# Side-chain requirements of a minibinder for an actinomycete SCP domain

A site made of loops, strands and helices presents a mixed chemical problem. Its polar groups need new hydrogen-bond partners when they shed water, while its apolar groups need a complementary shape. Here a 65-residue minibinder faces such a site on an SCP domain-containing protein from Actinomycetes.

Target sequence: MQPSPTSPPPPAPAGSTSSTARVVQLVNAARAKAGCRPVSVNSALTGAAQAHSADMARNNYFSHTSLDGRTAMQRMRAAGFTGSLMGENIAAGQTTADSVMSAWMKSSGHRANILNCGYRFIGVGHATGGSYGHYWTQDFGG

Starting binder: MVELKEGEIPNWLRNNKGRYKKVKIEKEGDGYVFYLYDEDGNEAELLPMKLTDEEKREIERFLRR

In silico complex, binder last:
Amino acid sequence: MQPSPTSPPPPAPAGSTSSTARVVQLVNAARAKAGCRPVSVNSALTGAAQAHSADMARNNYFSHTSLDGRTAMQRMRAAGFTGSLMGENIAAGQTTADSVMSAWMKSSGHRANILNCGYRFIGVGHATGGSYGHYWTQDFGG
Amino acid sequence: MVELKEGEIPNWLRNNKGRYKKVKIEKEGDGYVFYLYDEDGNEAELLPMKLTDEEKREIERFLRR
């Protein structure tokens, strides 16, 4: 059996080409400076965050409370997250991961979530559409 | 930066009726950043891409206060 001819390897997972993976990278850089352990990407939180960003873009709204009345914690639970510590940051309008991360770090409430050393997990969502063009959700769990 | 209380928040800025109790506005270059606070104190950050000339004039009047 001949090995396949050279073909490029598949691209690295979403993290190397994805704006959401860049957000995670920037979060962990900030956490390292603050003395916190890095957070790990969690599939339930990622699913909840992406669904929320997509819902906001599709239905043209911007809120931590989704149109069905659920809070961020309820969405994370429904997606399968089982930890007791949960938080959420959202933003709209920023077009790049670096811009949204910079904006979150300038805001004391958003920065407090990012630098909460009790969090162990993160999920990030990004969707385009709606009046603000870009919708970002950052869910934390611990 | 200027802070608007619930009765001062323009209707065109509202996303959900009654959801924002406080808004802070900061000029950033030729645009504006909005920090929106709901009844529970949850913060959201908005960089609006499209504002009418009238909306921009209203924001500028607030910033002059």

All structures and binding outcomes are computed rather than measured. Substitutions always refer to the binder, and each candidate is compared with the template, the best design so far.

## 1. p.Gly7Asp + p.Asn16Ile + p.Met49Asn

If p.Gly7Asp + p.Asn16Ile + p.Met49Asn is introduced, the starting design is predicted to be far outperformed. A binder that had no reliable placement acquires one. Of these loop residues, Ile16 rests against target Tyr132, Asn49 grazes it, and Asp7 makes no lasting contact. An apolar side chain plausibly suits the aromatic ring, but no substitution is tested alone. This candidate becomes the template.

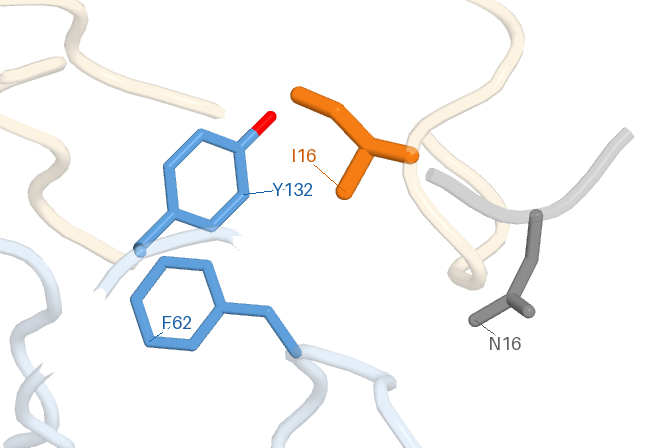
The substitution p.Asn16Ile, with the old binder laid onto the new pose, shows the old side chain in gray, the new in orange, and target Phe62 and Tyr132 in blue. Throughout, dashed lines are the polar contacts of just the one model drawn; the text follows the consensus of the predictions, so the two can differ.

## 2. p.Lys17Ala + p.Tyr35Leu + p.Leu46Tyr

According to the prediction, p.Lys17Ala + p.Tyr35Leu + p.Leu46Tyr likely diminishes binding greatly. No dependable pose remains. In the template, loop residue Lys17 contacts target Tyr61 and bonds backbone to backbone with target Phe62. Binder Tyr35, in strand 3, meets target Ser107, and binder Leu46, in strand 4, meets target Ala92 and Tyr132. Disturbing any of these could be responsible.

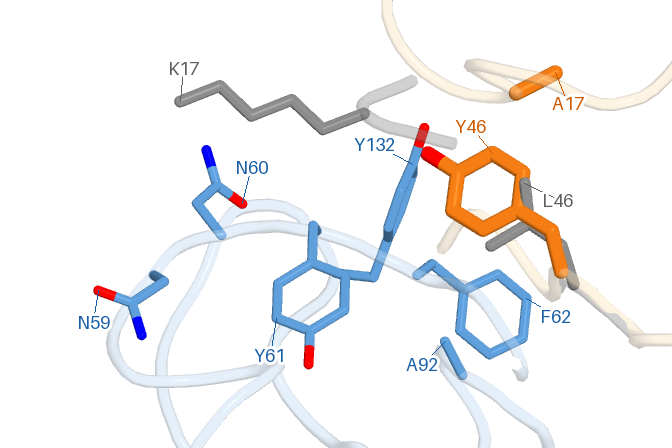
The substitutions p.Leu46Tyr + p.Lys17Ala are laid onto the earlier pose, with target Tyr61, Phe62, Ala92 and Tyr132.

## 3. p.Glu45Ile + p.Leu47Thr

For p.Glu45Ile + p.Leu47Thr, the computed effect on binding is favorable. Both strand 4 positions keep their backbone pairing, residue 45 with target Ile90 and Ala92, and residue 47 with Ala92. Ile45 gives up glutamate's hydrogen bond to target His110 and contact with Ala91, and nestles among target Ala103, Trp104, Ser107 and His110. Thr47 lies against target Gln94 as leucine did, but adds a hydrogen bond.

Elsewhere, binder Asn15 gains a bond to target Ser131, while binder Ile16 and Lys17 loosen their hold on target Tyr132, Tyr61 and Phe62. The exchange probably matches each side chain's polarity to its surroundings, although their contributions cannot be separated. Both are carried forward.

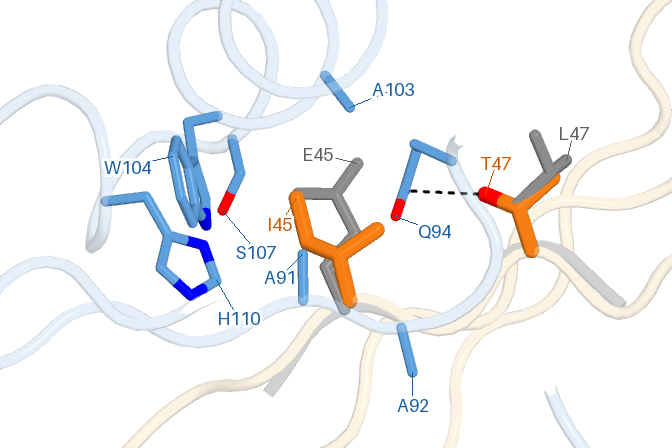
The substitutions p.Glu45Ile + p.Leu47Thr appear with target Ala92, Gln94, Ala103, Trp104, Ser107 and His110.

## 4. p.Leu36Tyr + p.Asn42Gln

The pair p.Leu36Tyr + p.Asn42Gln yields a binder expected to grip far less firmly than the template. It cannot be placed with confidence. In the template, Leu36 of strand 3 contacts target Phe62, and Asn42 of strand 4 contacts target His64. Both replacements are larger and may fit poorly there.

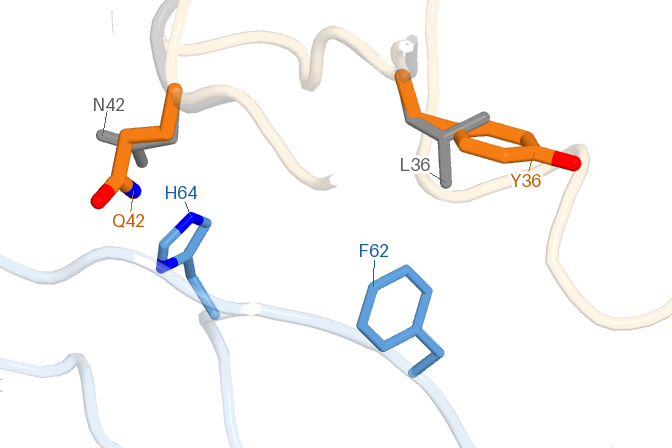
The substitutions p.Leu36Tyr + p.Asn42Gln are shown with target Phe62 and His64.

## 5. p.Asn42Leu

The binder bearing p.Asn42Leu is predicted to fall far short of the template. Leucine still touches target His64, and binder Glu43 even gains a hydrogen bond to the backbone of target Gly109. The contacts do not explain the loss; perhaps the short, polar asparagine supports the binder's local conformation.

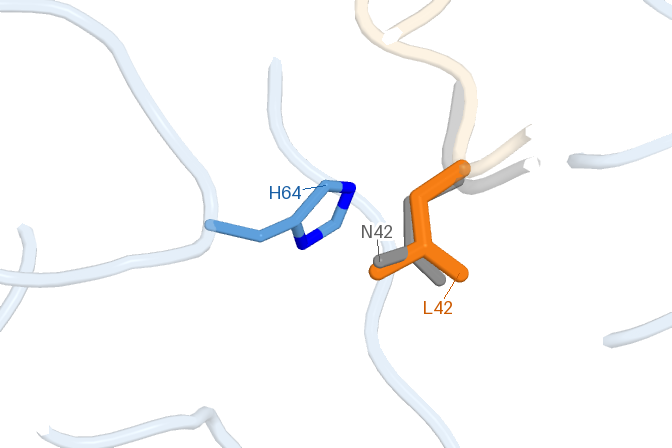
The substitution p.Asn42Leu is drawn beside target His64.

## 6. p.Leu36Met + p.Ile45Leu + p.Leu46Gln

If p.Leu36Met + p.Ile45Leu + p.Leu46Gln is adopted, the template is expected to remain much the better binder. The pose becomes uncertain. Methionine adds flexibility opposite target Phe62, leucine shifts the branching near target Trp104, and glutamine brings an amide to an apolar contact with target Ala92 and Tyr132. Any of these might spoil the fit.

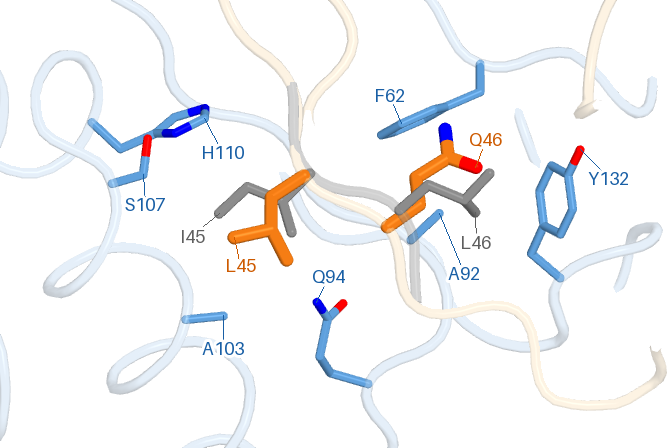
The substitutions p.Ile45Leu + p.Leu46Gln are laid onto the earlier pose, with target Ala92, Ala103, His110 and Tyr132.

## 7. p.Ile16Leu + p.Glu43Asn

As modelled, p.Ile16Leu + p.Glu43Asn likely weakens binding severely. Whereas Ile16 only brushes target Tyr132, Leu16 lies against it and target Phe62, also bonding to the latter's backbone. In strand 4, Asn43 trades glutamate's hydrogen bond to target Ser107 for bonding and packing with target His110. Binder Asn15 also loses its bond to target Ser131. The lost bonds may matter more than the added contacts.

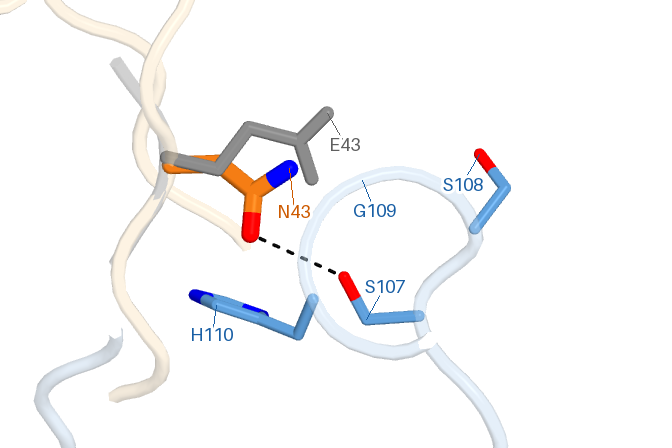
The substitution p.Glu43Asn appears with target Ser107, Ser108, Gly109 and His110.

## 8. p.Leu46Ile

Alone, p.Leu46Ile yields a binder predicted to hold the target much less firmly. No credible pose survives. Because these residues are isomers, shape is the likely cause: branching next to the backbone may prevent the fit that leucine achieves against target Ala92 and Tyr132.

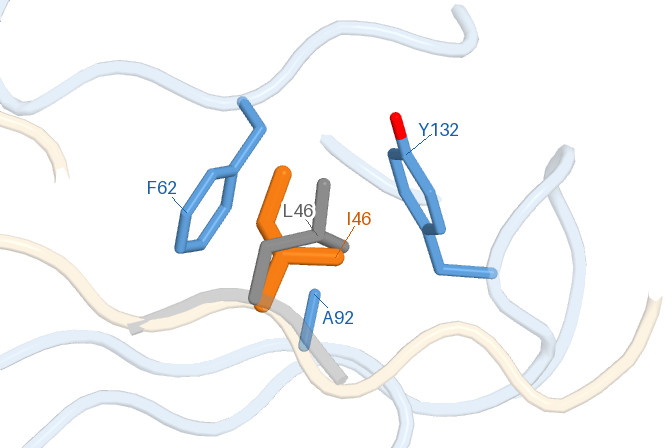
The substitution p.Leu46Ile is shown with target Phe62, Ala92 and Tyr132.

## 9. p.Leu36Tyr + p.Glu43Pro + p.Ile45Val

The candidate bearing p.Leu36Tyr + p.Glu43Pro + p.Ile45Val greatly underperforms the template in predicted binding. Tyr36 scarcely reaches target Phe62. Pro43 retains backbone bonds to target His64 and His110 but loses the bond to Ser107. The smaller Val45 meets target Ala91 but leaves Trp104 and Ser107, and binder Asn15 releases target Ser131. New contacts from binder Lys17 and Tyr37, to target Tyr61 and Gly109 respectively, apparently fail to compensate.

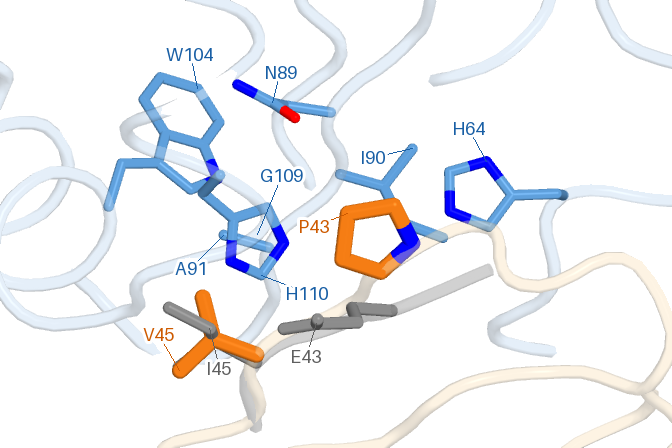
The substitutions p.Glu43Pro + p.Ile45Val appear with target His64, Ile90, Ala91, Trp104, Gly109 and His110.

## 10. p.Tyr35Trp

For p.Tyr35Trp, the predicted effect on binding is unfavorable. Tyrosine sits against target Ser107, whereas tryptophan only skims it, and binder Ile45 loses its contact with the same serine. The bulkier ring may disturb the neighboring packing.

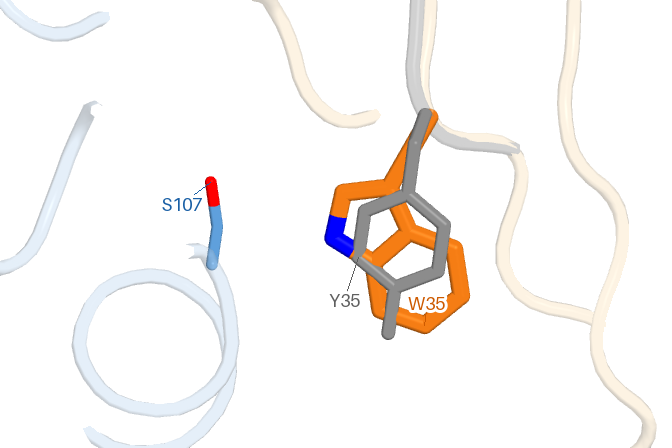
The substitution p.Tyr35Trp is drawn beside target Ser107.

## 11. p.Glu43Gln + p.Ala44Ile

If p.Glu43Gln + p.Ala44Ile is made, the template is predicted to stay far ahead. The binder finds no settled position. Glutamine removes the charge from the side chain that bonds to target Ser107, while isoleucine may crowd target Phe62 and Ile90, where Ala44 of binder strand 4 rests. Either could account for the loss.

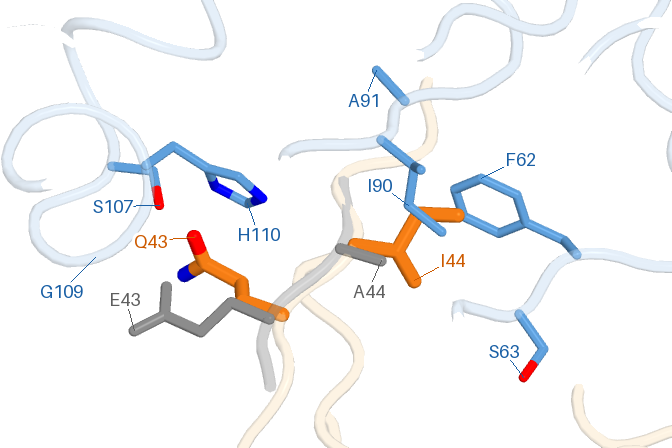
The substitutions p.Glu43Gln + p.Ala44Ile are laid onto the earlier pose, with target Phe62, Ile90, Ser107 and His110.

## 12. p.Asn15Gly

By computation, p.Asn15Gly likely diminishes binding. The loop asparagine hydrogen-bonds to target Asn60 and Ser131 and leans on target Asn60 and Tyr132, whereas glycine holds no stable contact. Losing the amide, and perhaps loosening the loop, seems to outweigh a new bond from binder Glu43 to the backbone of target Gly109.

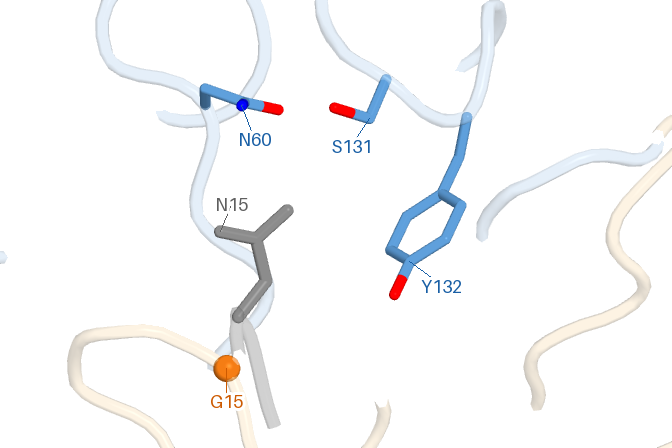
The substitution p.Asn15Gly appears with target Asn60, Ser131 and Tyr132.

## 13. p.Glu43Tyr

The substitution p.Glu43Tyr gives a binder whose modelled grip is far weaker than the template's. Its placement is no longer reliable. A large neutral ring probably cannot reproduce glutamate's bond to target Ser107 while leaving the backbone bonded to target His64 and His110.

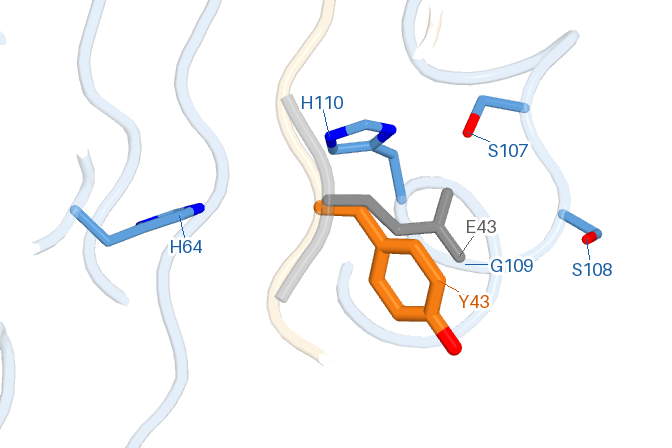
The substitution p.Glu43Tyr is shown with target His64, Ser107, Gly109 and His110.

## 14. p.Tyr20His

The binder bearing p.Tyr20His is predicted to outperform the template. This loop position loses tyrosine's hydrogen bond to the backbone of target Phe62, and histidine only grazes target Phe62 and Ser63. However, binder Asn15 now bonds backbone to backbone with that phenylalanine, and binder Glu43 settles against target His110. The benefit appears indirect, with the smaller ring perhaps making way for Asn15. This candidate becomes the template.

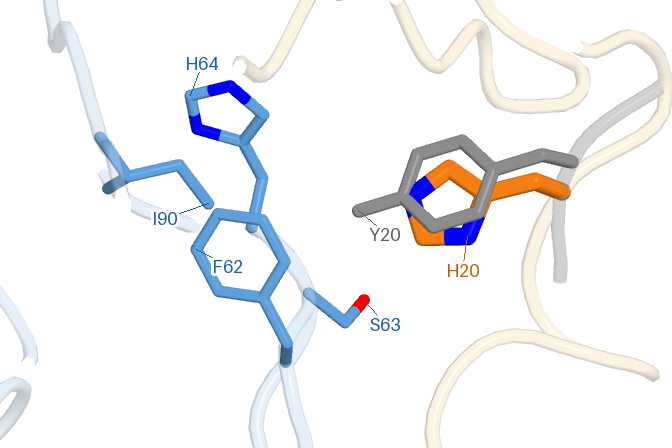
The substitution p.Tyr20His appears with target Phe62, Ser63, His64 and Ile90.

## 15. p.His20Trp + p.Thr47Val

If p.His20Trp + p.Thr47Val goes ahead, the template is expected to be the better binder by a wide margin. Trp20 presses against target Phe62 and Ser63, but binder Asn15 and Ile16 lose their contacts with Phe62, and binder Arg19 leaves target Tyr61. Val47 still touches target Gln94 but lacks the hydroxyl to bond with it. Loop displacement, the missing hydroxyl or both may outweigh a new bond from binder Asn49 to the backbone of target Tyr132.

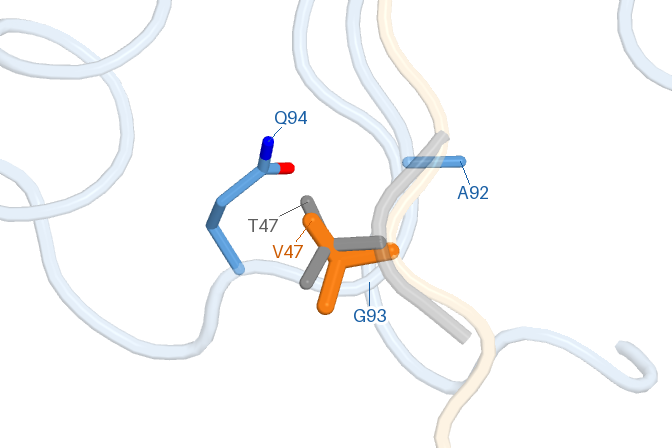
The substitution p.Thr47Val is drawn with target Ala92, Gly93 and Gln94.

## 16. p.Ala44Phe + p.Leu46Ile

The prediction is that p.Ala44Phe + p.Leu46Ile likely reduces binding sharply. No convincing pose emerges. Phenylalanine may crowd target Phe62 and Ile90, but p.Leu46Ile alone causes a large predicted loss in candidate 8, so little can be concluded about position 44.

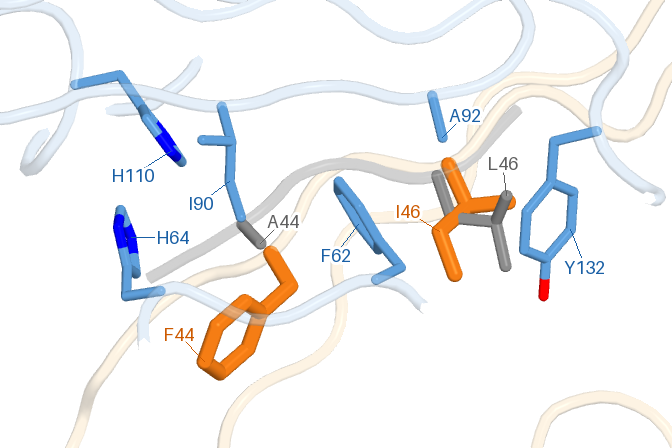
The substitutions p.Ala44Phe + p.Leu46Ile appear with target Phe62, Ile90, Ala92 and Tyr132.

## The resulting design and the site's preferences

Candidate 14 is the best overall, with a confidently modelled interface and far better predicted binding than the start. It carries p.Gly7Asp + p.Asn16Ile + p.Tyr20His + p.Glu45Ile + p.Leu47Thr + p.Met49Asn.

Final binder: MVELKEDEIPNWLRNIKGRHKKVKIEKEGDGYVFYLYDEDGNEAILTPNKLTDEEKREIERFLRR

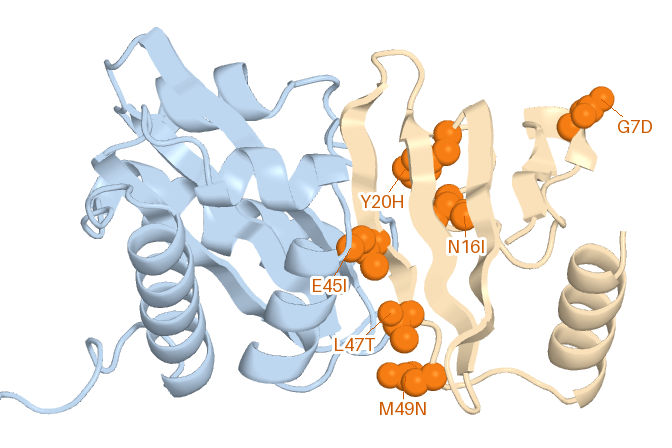
The final complex shows the target in pale blue, the binder in pale orange, and side chains that differ from the start as orange spheres.

The predictions favor a binder whose strand 4 pairs with the backbone of target Ile90 and Ala92. Along that strand, single substitutions support Asn42 beside target His64, Glu43 bonding to target Ser107, and Leu46 against target Ala92 and Tyr132. Combined substitutions suggest, less directly, a small Ala44, an apolar Ile45 reaching target Trp104, and a Thr47 hydroxyl for target Gln94.

Around the strand, they favor the amide of binder Asn15 for target Asn60 and Ser131, a compact histidine at binder position 20, and binder Tyr35 against target Ser107. The apolar binder residues Ile16 and Leu36 cover target Phe62, and binder Glu28 forms a salt bridge with target Lys106 whose contribution is untested. The predictions argue against added bulk at binder positions 20 and 35, removal of the Asn15 side chain, and replacement of Asn42, Glu43 or Leu46, the last even by its isomer.